# Design review: a minibinder for the SUKH-4 immunity protein

The target is the SUKH-4 immunity protein from Asanoa.

Target sequence: MEESLTDRLDDLEWWLRMLRRPVVDLLVPGLPADGTTRHGPLPPVVVEWFGWHDGVTRAPGQDHRDVEVIPGYAPLALAEAVGLRPAYEEDPVLLLGDGWLPLLATEEGDLFAALWSGPYEPRVVAIRSGEPTRIEFTDLPAMVEFFVECFRRGGFTVDADGRFTADRARYEELYDELDSPH

Starting binder: GREEALAARRKFFRVHRYYVERGELTEEVVRELQRLLDEMREAVERALAEIEANPNPSGEDAIEAILFPSEFKAAEHLFEKAKEAAAAGRR

Here is the predicted structure of the unmutated complex.
């Protein structure tokens, strides 16, 4: 029996709790399935993602480190994700069409985003300044499974200052081992 | 095909990154990047033509048809910046 995206996200959330990450207390309740229709039809797996949590509670002067679910990246609310698209679509070198939506963002604006075309399952692309946009994960479950493995196997840790840290060498080692579409 | 386009893409971005990290964007490097960009353009055009000709495209084909043009546009942008850097280094 295959694990659902939600099952894998529950595993991810378990690691956040075990590592006492402040984001756990800031996760916004997920949207019901019909709560996403205001933004047009979305692939079922993207609906499932926002059904897990609809981003994080935001406050003035908030430290981005308090809202990360993995090193550097905070989850976006659906409304935030939709609102970010125009700024990225103004970039003349970022030609993703209509079928994309950012899911996770760094403070600097690097993204993990769902990208889809027609009826096909969404892929996850990484959008990083100065780098080509490429399929980073085959799908959303693969992305979350990789993040969980990074927690389990030492790719993600909490440093002495209490900050999320990625061990770059370990991350790359795990990424190569667990396969990617690049 | 697809593999050809992916290989050309990796080569362009790898060479560009190597020289940017070292601050060595000379006229000779720019000529090499131009050659690699031309190879990438041709490989991408062939890959897109193959996807368009395929009566039964896969989901990966559909996504690559989006990404190949986007990544080539990014490569063109980086190439233009490399030309500007090489010109500035001569001044």
């Amino acid at each position: 029996m295959e694990e659902s995206l939600t099952d894998r996200l529950d595993d991810l959330e378990w690691w956040l709790r075990m590592l006492r990450r402040p984001v756990v207390d800031l996760l916004v309740p997920g949207l019901p399935a019909d709560g996403t229709t205001r933004h047009g039809p979305l692939p079922p797996v993207v609906v499932e993602w926002f059904g897990w949590h609809d981003g994080v509670t935001r406050a003035p002067g908030q430290d981005h480190r308090d809202v990360e679910v993995i090193p550097g990246y905070a989850p976006l609310a659906l409304a935030e994700a939709v609102g970010l698209r125009p700024a990225y679509e103004e970039d003349p070198v970022l030609l993703l069409g209509d079928g994309w939506l950012p899911l996770l963002a760094t403070e600097e604006g690097d993204l993990f985003a769902a990208l889809w075309s027609g009826p096909y399952e969404p892929r996850v692309v990484a959008i990083r300044s100065g780098e080509p946009t490429r399929i980073e994960f085959t799908d959303l479950p693969a992305m979350v499974e990789f993040f969980v493995e990074c927690f389990r196997r030492g790719g993600f840790t909490v440093d002495a200052d209490g900050r999320f840290t990625a061990d770059r060498a370990r991350y790359e080692e795990l990424y190569d081992e667990l396969d990617s579409p690049h | 095909g697809r593999e050809e386009a992916l290989a050309a893409r990796r080569k362009f971005f790898r060479v560009h990154r190597y020289y940017v990290e070292r601050g060595e964007l000379t006229e000779e490097v720019v000529r090499e990047l131009q050659r690699l960009l031309d190879e990438m353009r041709e490989a991408v055009e062939r890959a897109l033509a193959e996807i368009e000709a395929n009566p039964n495209p896969s989901g990966e084909d559909a996504i690559e048809a989006i990404l190949f043009p986007s990544e080539f546009k990014a490569a063109e942008h980086l190439f233009e910046k490399a030309k500007e850097a090489a010109a500035a280094g001569r001044r």

All structures and effects on binding described here are computed predictions, not laboratory measurements.

## 1. Ile66Trp

Consider Ile66Trp: relative to the starting design, predicted affinity is sharply lowered. Ile66, on the binder's third helix, rests against target Leu96, whereas the tryptophan variant cannot be placed on the target with confidence. The indole ring is probably too large for this spot. The starting binder remains the working design.

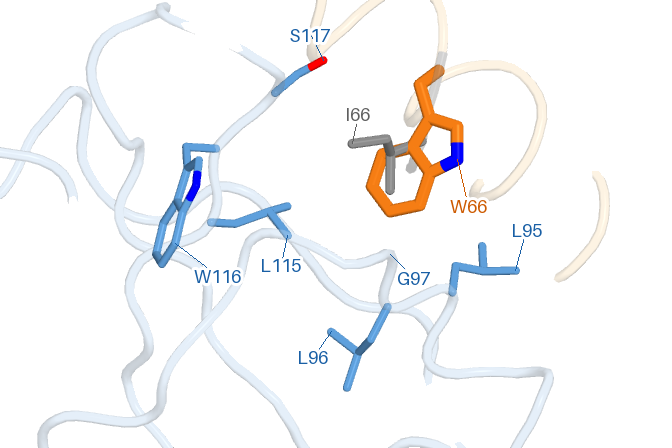
Ile66Trp near target Leu95, Leu96 and Leu115, with the old side chain gray, the new one orange and target residues blue. Dashes in these pictures mark polar contacts in a single prediction; the text follows the consensus of the predictions, so the two can differ.

## 2. Ala74Gln

In predicted binding, the Ala74Gln variant is greatly improved. Ala74, on helix 3, lies against target Val93. Glutamine reaches further, lightly touching target Pro92, Val93, Leu94, Glu131 and Thr133. Elsewhere, binder Arg9, Phe13 and Ile66 gain contact with target Pro132, Glu131 and Leu115, respectively, though binder Ser70 loses its hydrogen bond to the Val93 backbone. A longer polar side chain spanning two target loops may seat the whole binder better. Gln74 joins the working design.

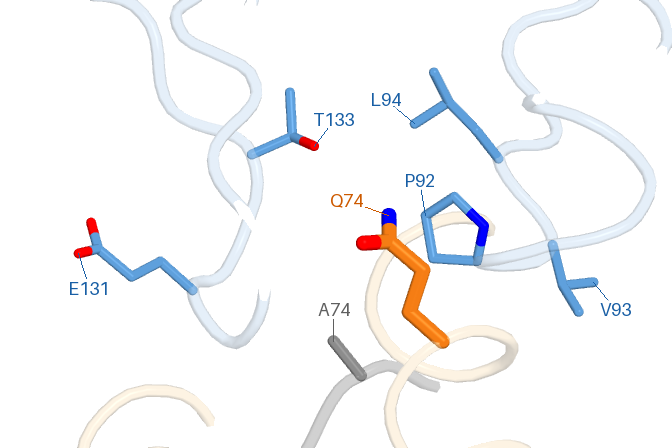
Ala74Gln among target Pro92, Val93, Leu94, Glu131 and Thr133.

## 3. Lys81Arg

Following Lys81Arg, the modelled complex shows impaired binding. Lys81, on helix 3, forms a salt bridge with target Asp91, while arginine finds no lasting partner. Both are positive, so the shape and reach of lysine seem to matter as well as its charge. Lys81 stays.

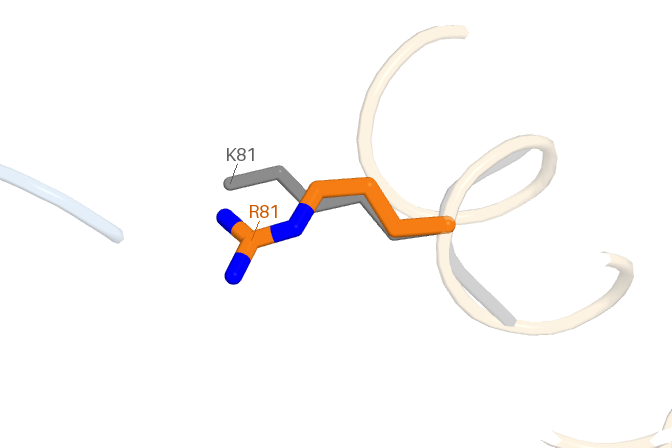
Lys81Arg, with the old binder overlaid on the new pose and no target residue near enough to draw.

## 4. Glu60Lys

The interaction made by the Glu60Lys variant is predicted to lose strength against the working design. Glu60, on helix 3, grazes target Arg123. Lysine brushes both that arginine and target His182, and binder Ile66 loses contact with target Leu115. Bringing a positive charge near Arg123 is a plausible cause. Glu60 is kept.

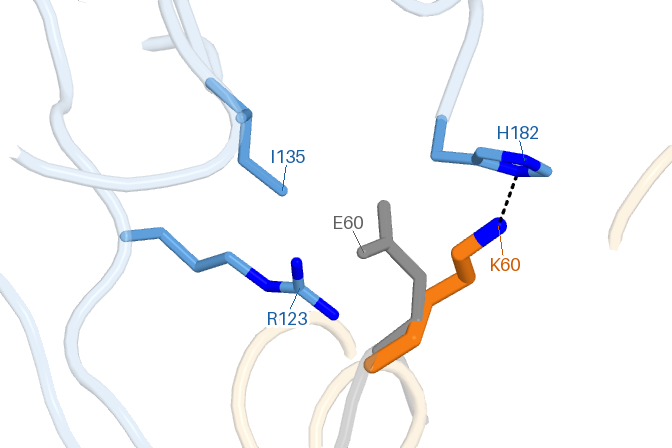
Glu60Lys beside target Arg123, Ile135 and His182.

## 5. Ala62Leu

For Ala62Leu, the prediction is a large setback. Ala62, on helix 3, sits against target Tyr120. Leucine keeps that contact and adds target Ser117, but the backbone hydrogen bond from binder Pro57 to Tyr120 disappears, as do the contacts of binder Phe13 and Ile66 with target Glu131 and Leu115. The extra bulk probably props the helix away from the surface. The change is dropped.

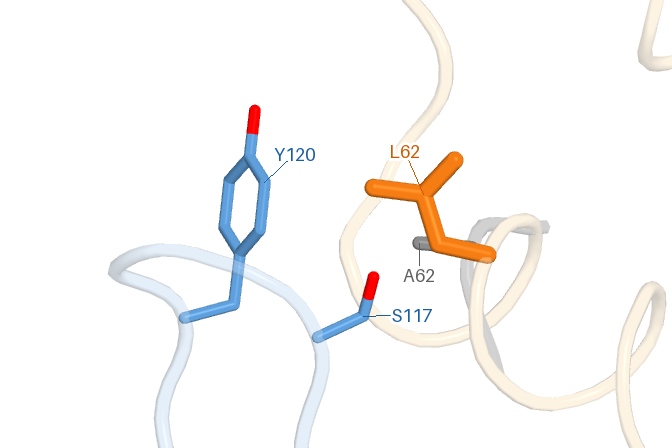
Ala62Leu next to target Ser117 and Tyr120.

## 6. Phe13Ser

When Phe13Ser is introduced into the working design, predicted binding declines steeply. Phe13, on helix 1, lays its ring against target Glu131 and Pro132, while serine only skims the proline. Several helix 3 contacts also go. Aromatic rings pair well with proline, and a small hydroxyl side chain likely cannot replace that nonpolar surface. Phe13 stays.

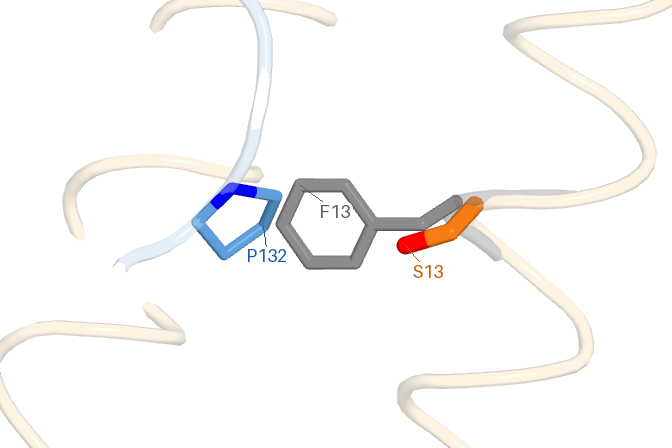
Phe13Ser near target Pro132, with the old binder overlaid on the new pose.

## 7. Ala62Val

Consider Ala62Val: computed affinity is lowered relative to the working design. Like alanine, valine touches target Tyr120, but binder Arg9, Phe13 and Ile66 lose the contacts they gained in trial 2. The penalty is smaller than with leucine, and the hydrogen bond from binder Pro57 survives. Even a modest branched side chain appears to crowd this site, so Ala62 remains.

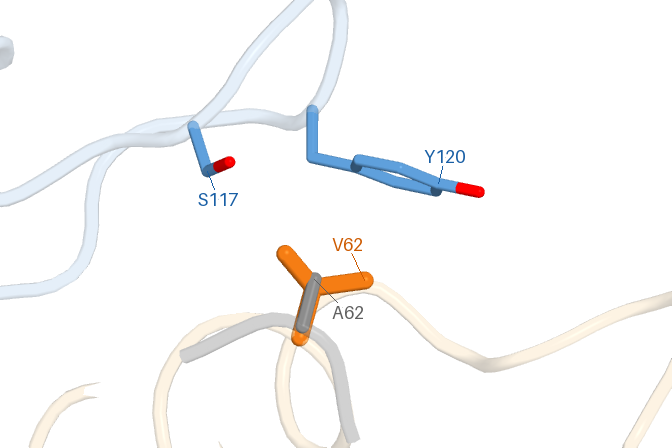
Ala62Val next to target Ser117 and Tyr120.

## 8. Ala62Gly

In modelled binding, the Ala62Gly variant is severely impaired. Glycine gives up the contact with target Tyr120 and only brushes target Ser117, while binder Ile63 parts from target Arg123. Glycine also tends to destabilize helices. Together with leucine and valine, this suggests that the site needs a methyl group and has room for little more. Alanine is retained.

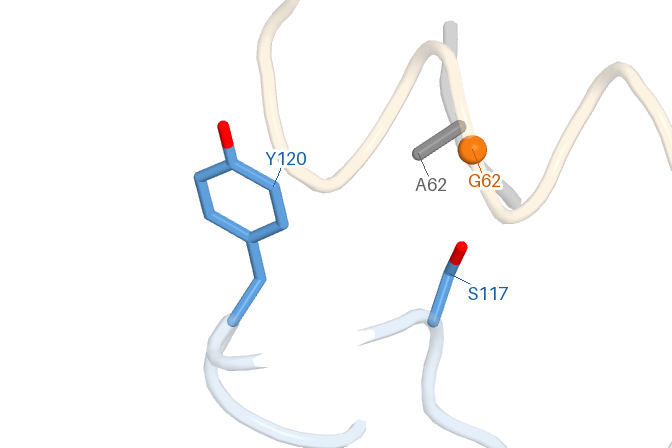
Ala62Gly next to target Ser117 and Tyr120.

## 9. Arg9Ile

Following Arg9Ile, the complex shows much improved predicted binding. Arg9, on helix 1, contacts target Pro132 and hydrogen-bonds to the backbone of target Thr133. Isoleucine keeps only the proline contact. However, target Arg134 now meets binder Leu6 and forms a salt bridge with binder Glu64, and binder Phe13 reaches target Gly130. Binder Leu67 loses contact with target Thr133 and Ile135.

A nonpolar side chain suits the proline, and removing a positive charge may let Arg134 approach the binder. Ile9 is carried forward with Gln74.

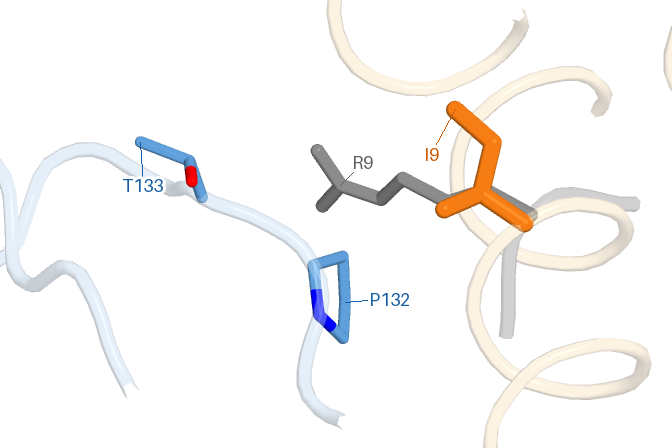
Arg9Ile beside target Pro132 and Thr133.

## 10. Ile63Lys

The interaction made by the Ile63Lys variant is expected to be far weaker than that of the working design. Ile63, on helix 3, nestles among target Leu115, Trp116, Arg123 and Ile135. With lysine, no reliable bound arrangement emerges. The likely cost is burying a positive charge in a mostly hydrophobic patch beside an arginine. Ile63 stays.

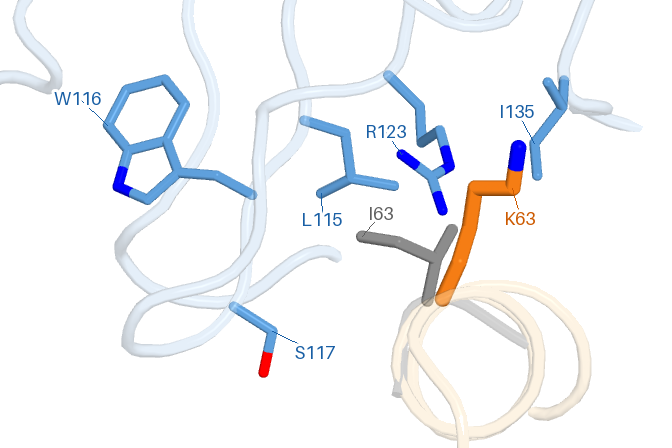
Ile63Lys overlaid on the earlier design's pose, among target Leu115, Trp116, Arg123 and Ile135.

## 11. Phe13Ser

For Phe13Ser, now alongside Ile9, the computed result is a major setback. Here the phenylalanine covers target Gly130, Glu131 and Pro132, and serine leaves only a faint touch on the proline. Binder Leu6, Ile66 and Leu67 also lose contacts. Isoleucine one helical turn away apparently cannot stand in for the ring, and Phe13 is kept.

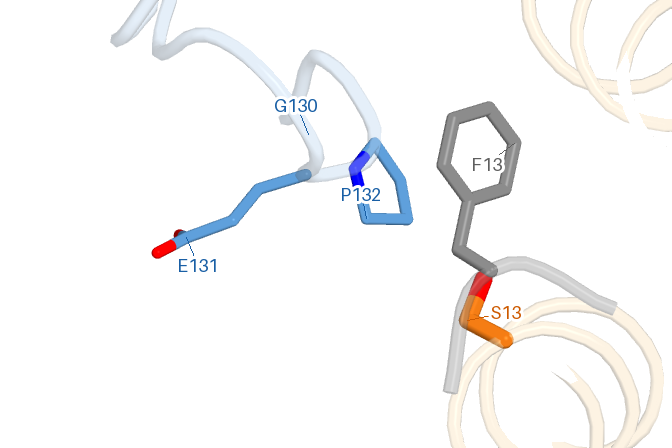
Phe13Ser beside target Gly130, Glu131 and Pro132.

## 12. Glu71Asn

When Glu71Asn is introduced into the working design, predicted binding improves. Glu71, on helix 3, lies against target Pro132 and Arg134, forming a salt bridge with the latter. Asparagine keeps the proline contact and hydrogen-bonds to the backbone of target Thr133, which binder Leu67 touches again.

Target Arg134 loses its salt bridges to binder Glu64 and Glu71, and its contact with binder Leu6. A short amide fitted to the backbone may be worth more here than those charge pairs. Asn71 joins Ile9 and Gln74.

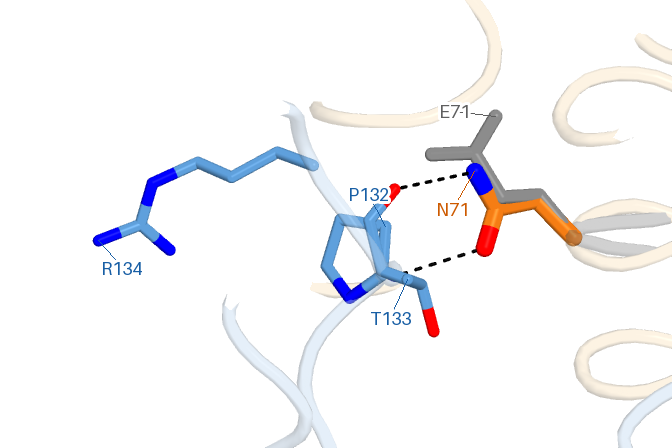
Glu71Asn beside target Pro132, Thr133 and Arg134.

## 13. Pro69Leu

Consider Pro69Leu: predicted affinity is neither clearly raised nor lowered. Pro69, within helix 3, grazes target Leu95, and leucine makes no persistent contact. Binder Pro57 and Ala62 lose their interactions with target Tyr120, and binder Gln74 parts from target Leu94. The contacts do not explain why these losses cost so little. The working design keeps Pro69.

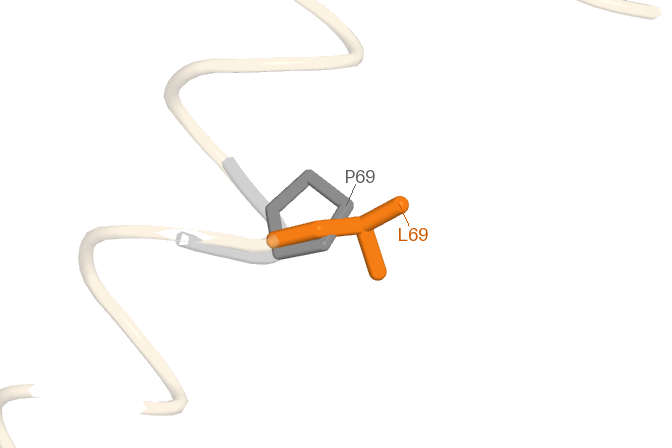
Pro69Leu, with no target residue near enough to draw.

## 14. Glu60Val

In computed binding, the Glu60Val variant is essentially unchanged. Like glutamate, valine only skims target Arg123, and it also brushes target Ile135. Binder Gln74 loses a hydrogen bond to target Thr133. The negative charge at position 60 therefore seems dispensable. The change is not adopted.

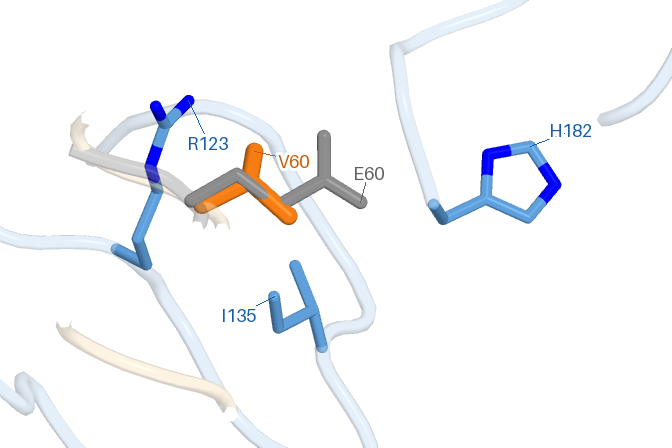
Glu60Val beside target Arg123, Ile135 and His182.

## 15. Glu60Asp

Following Glu60Asp, the modelled complex binds about as well as before. Aspartate turns the glancing contact with target Arg123 into a salt bridge. Meanwhile, binder Gln74 exchanges its interactions with target Leu94 and Thr133 for a hydrogen bond to the backbone of target Glu131. The bridge may be offset by that shift, or may add little in competition with water. Glu60 remains.

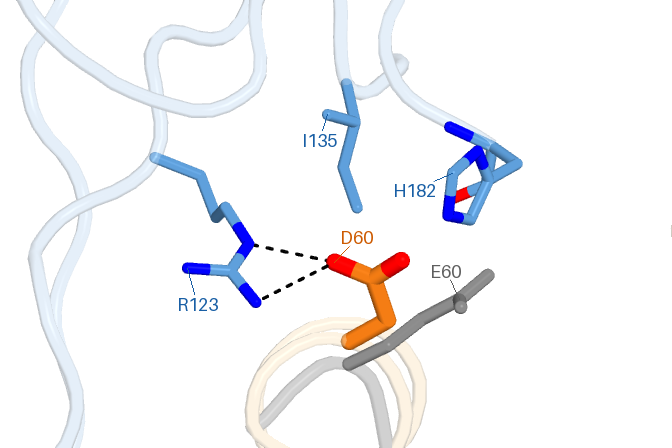
Glu60Asp beside target Arg123, Ile135 and His182.

## What this target wants from a binder

The best design overall is Arg9Ile + Glu71Asn + Ala74Gln, predicted to bind far better than the start and modelled with a confident interface.

Final binder: GREEALAAIRKFFRVHRYYVERGELTEEVVRELQRLLDEMREAVERALAEIEANPNPSGEDAIEAILFPSNFKQAEHLFEKAKEAAAAGRR

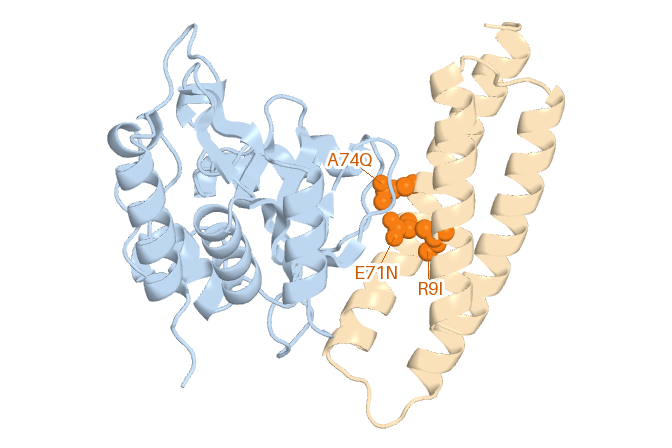
The whole final complex, with the target pale blue, the binder pale orange and the side chains from Arg9Ile + Glu71Asn + Ala74Gln as orange spheres.

The predictions favor an aliphatic core on binder helix 3, where Ile63, Ile66 and Leu67 gather around target Leu115. Beside it, binder position 62 does best as alanine, resting on target Tyr120 while the binder's Pro57 backbone hydrogen-bonds to the same tyrosine. On helix 1, they favor nonpolar cover for target Pro132, with isoleucine at position 9 and an aromatic ring at 13.

Further along helix 3, neutral amides are preferred: in the final model, binder Asn71 and Gln74 both hydrogen-bond to target Thr133. Binder Ser70, Lys73 and His77 line the target loop from Asp91 to Leu95, though no trial varies them. Lysine at binder position 81 supplies a salt bridge to Asp91 that arginine does not keep.

The predictions argue against tryptophan at binder position 66, lysine at 60 or 63, serine at 13, and either growing or shrinking Ala62. Position 60 tolerates valine or aspartate, and position 69 tolerates leucine. Overall, close fit appears to be a better guide to predicted binding on this surface than adding salt bridges.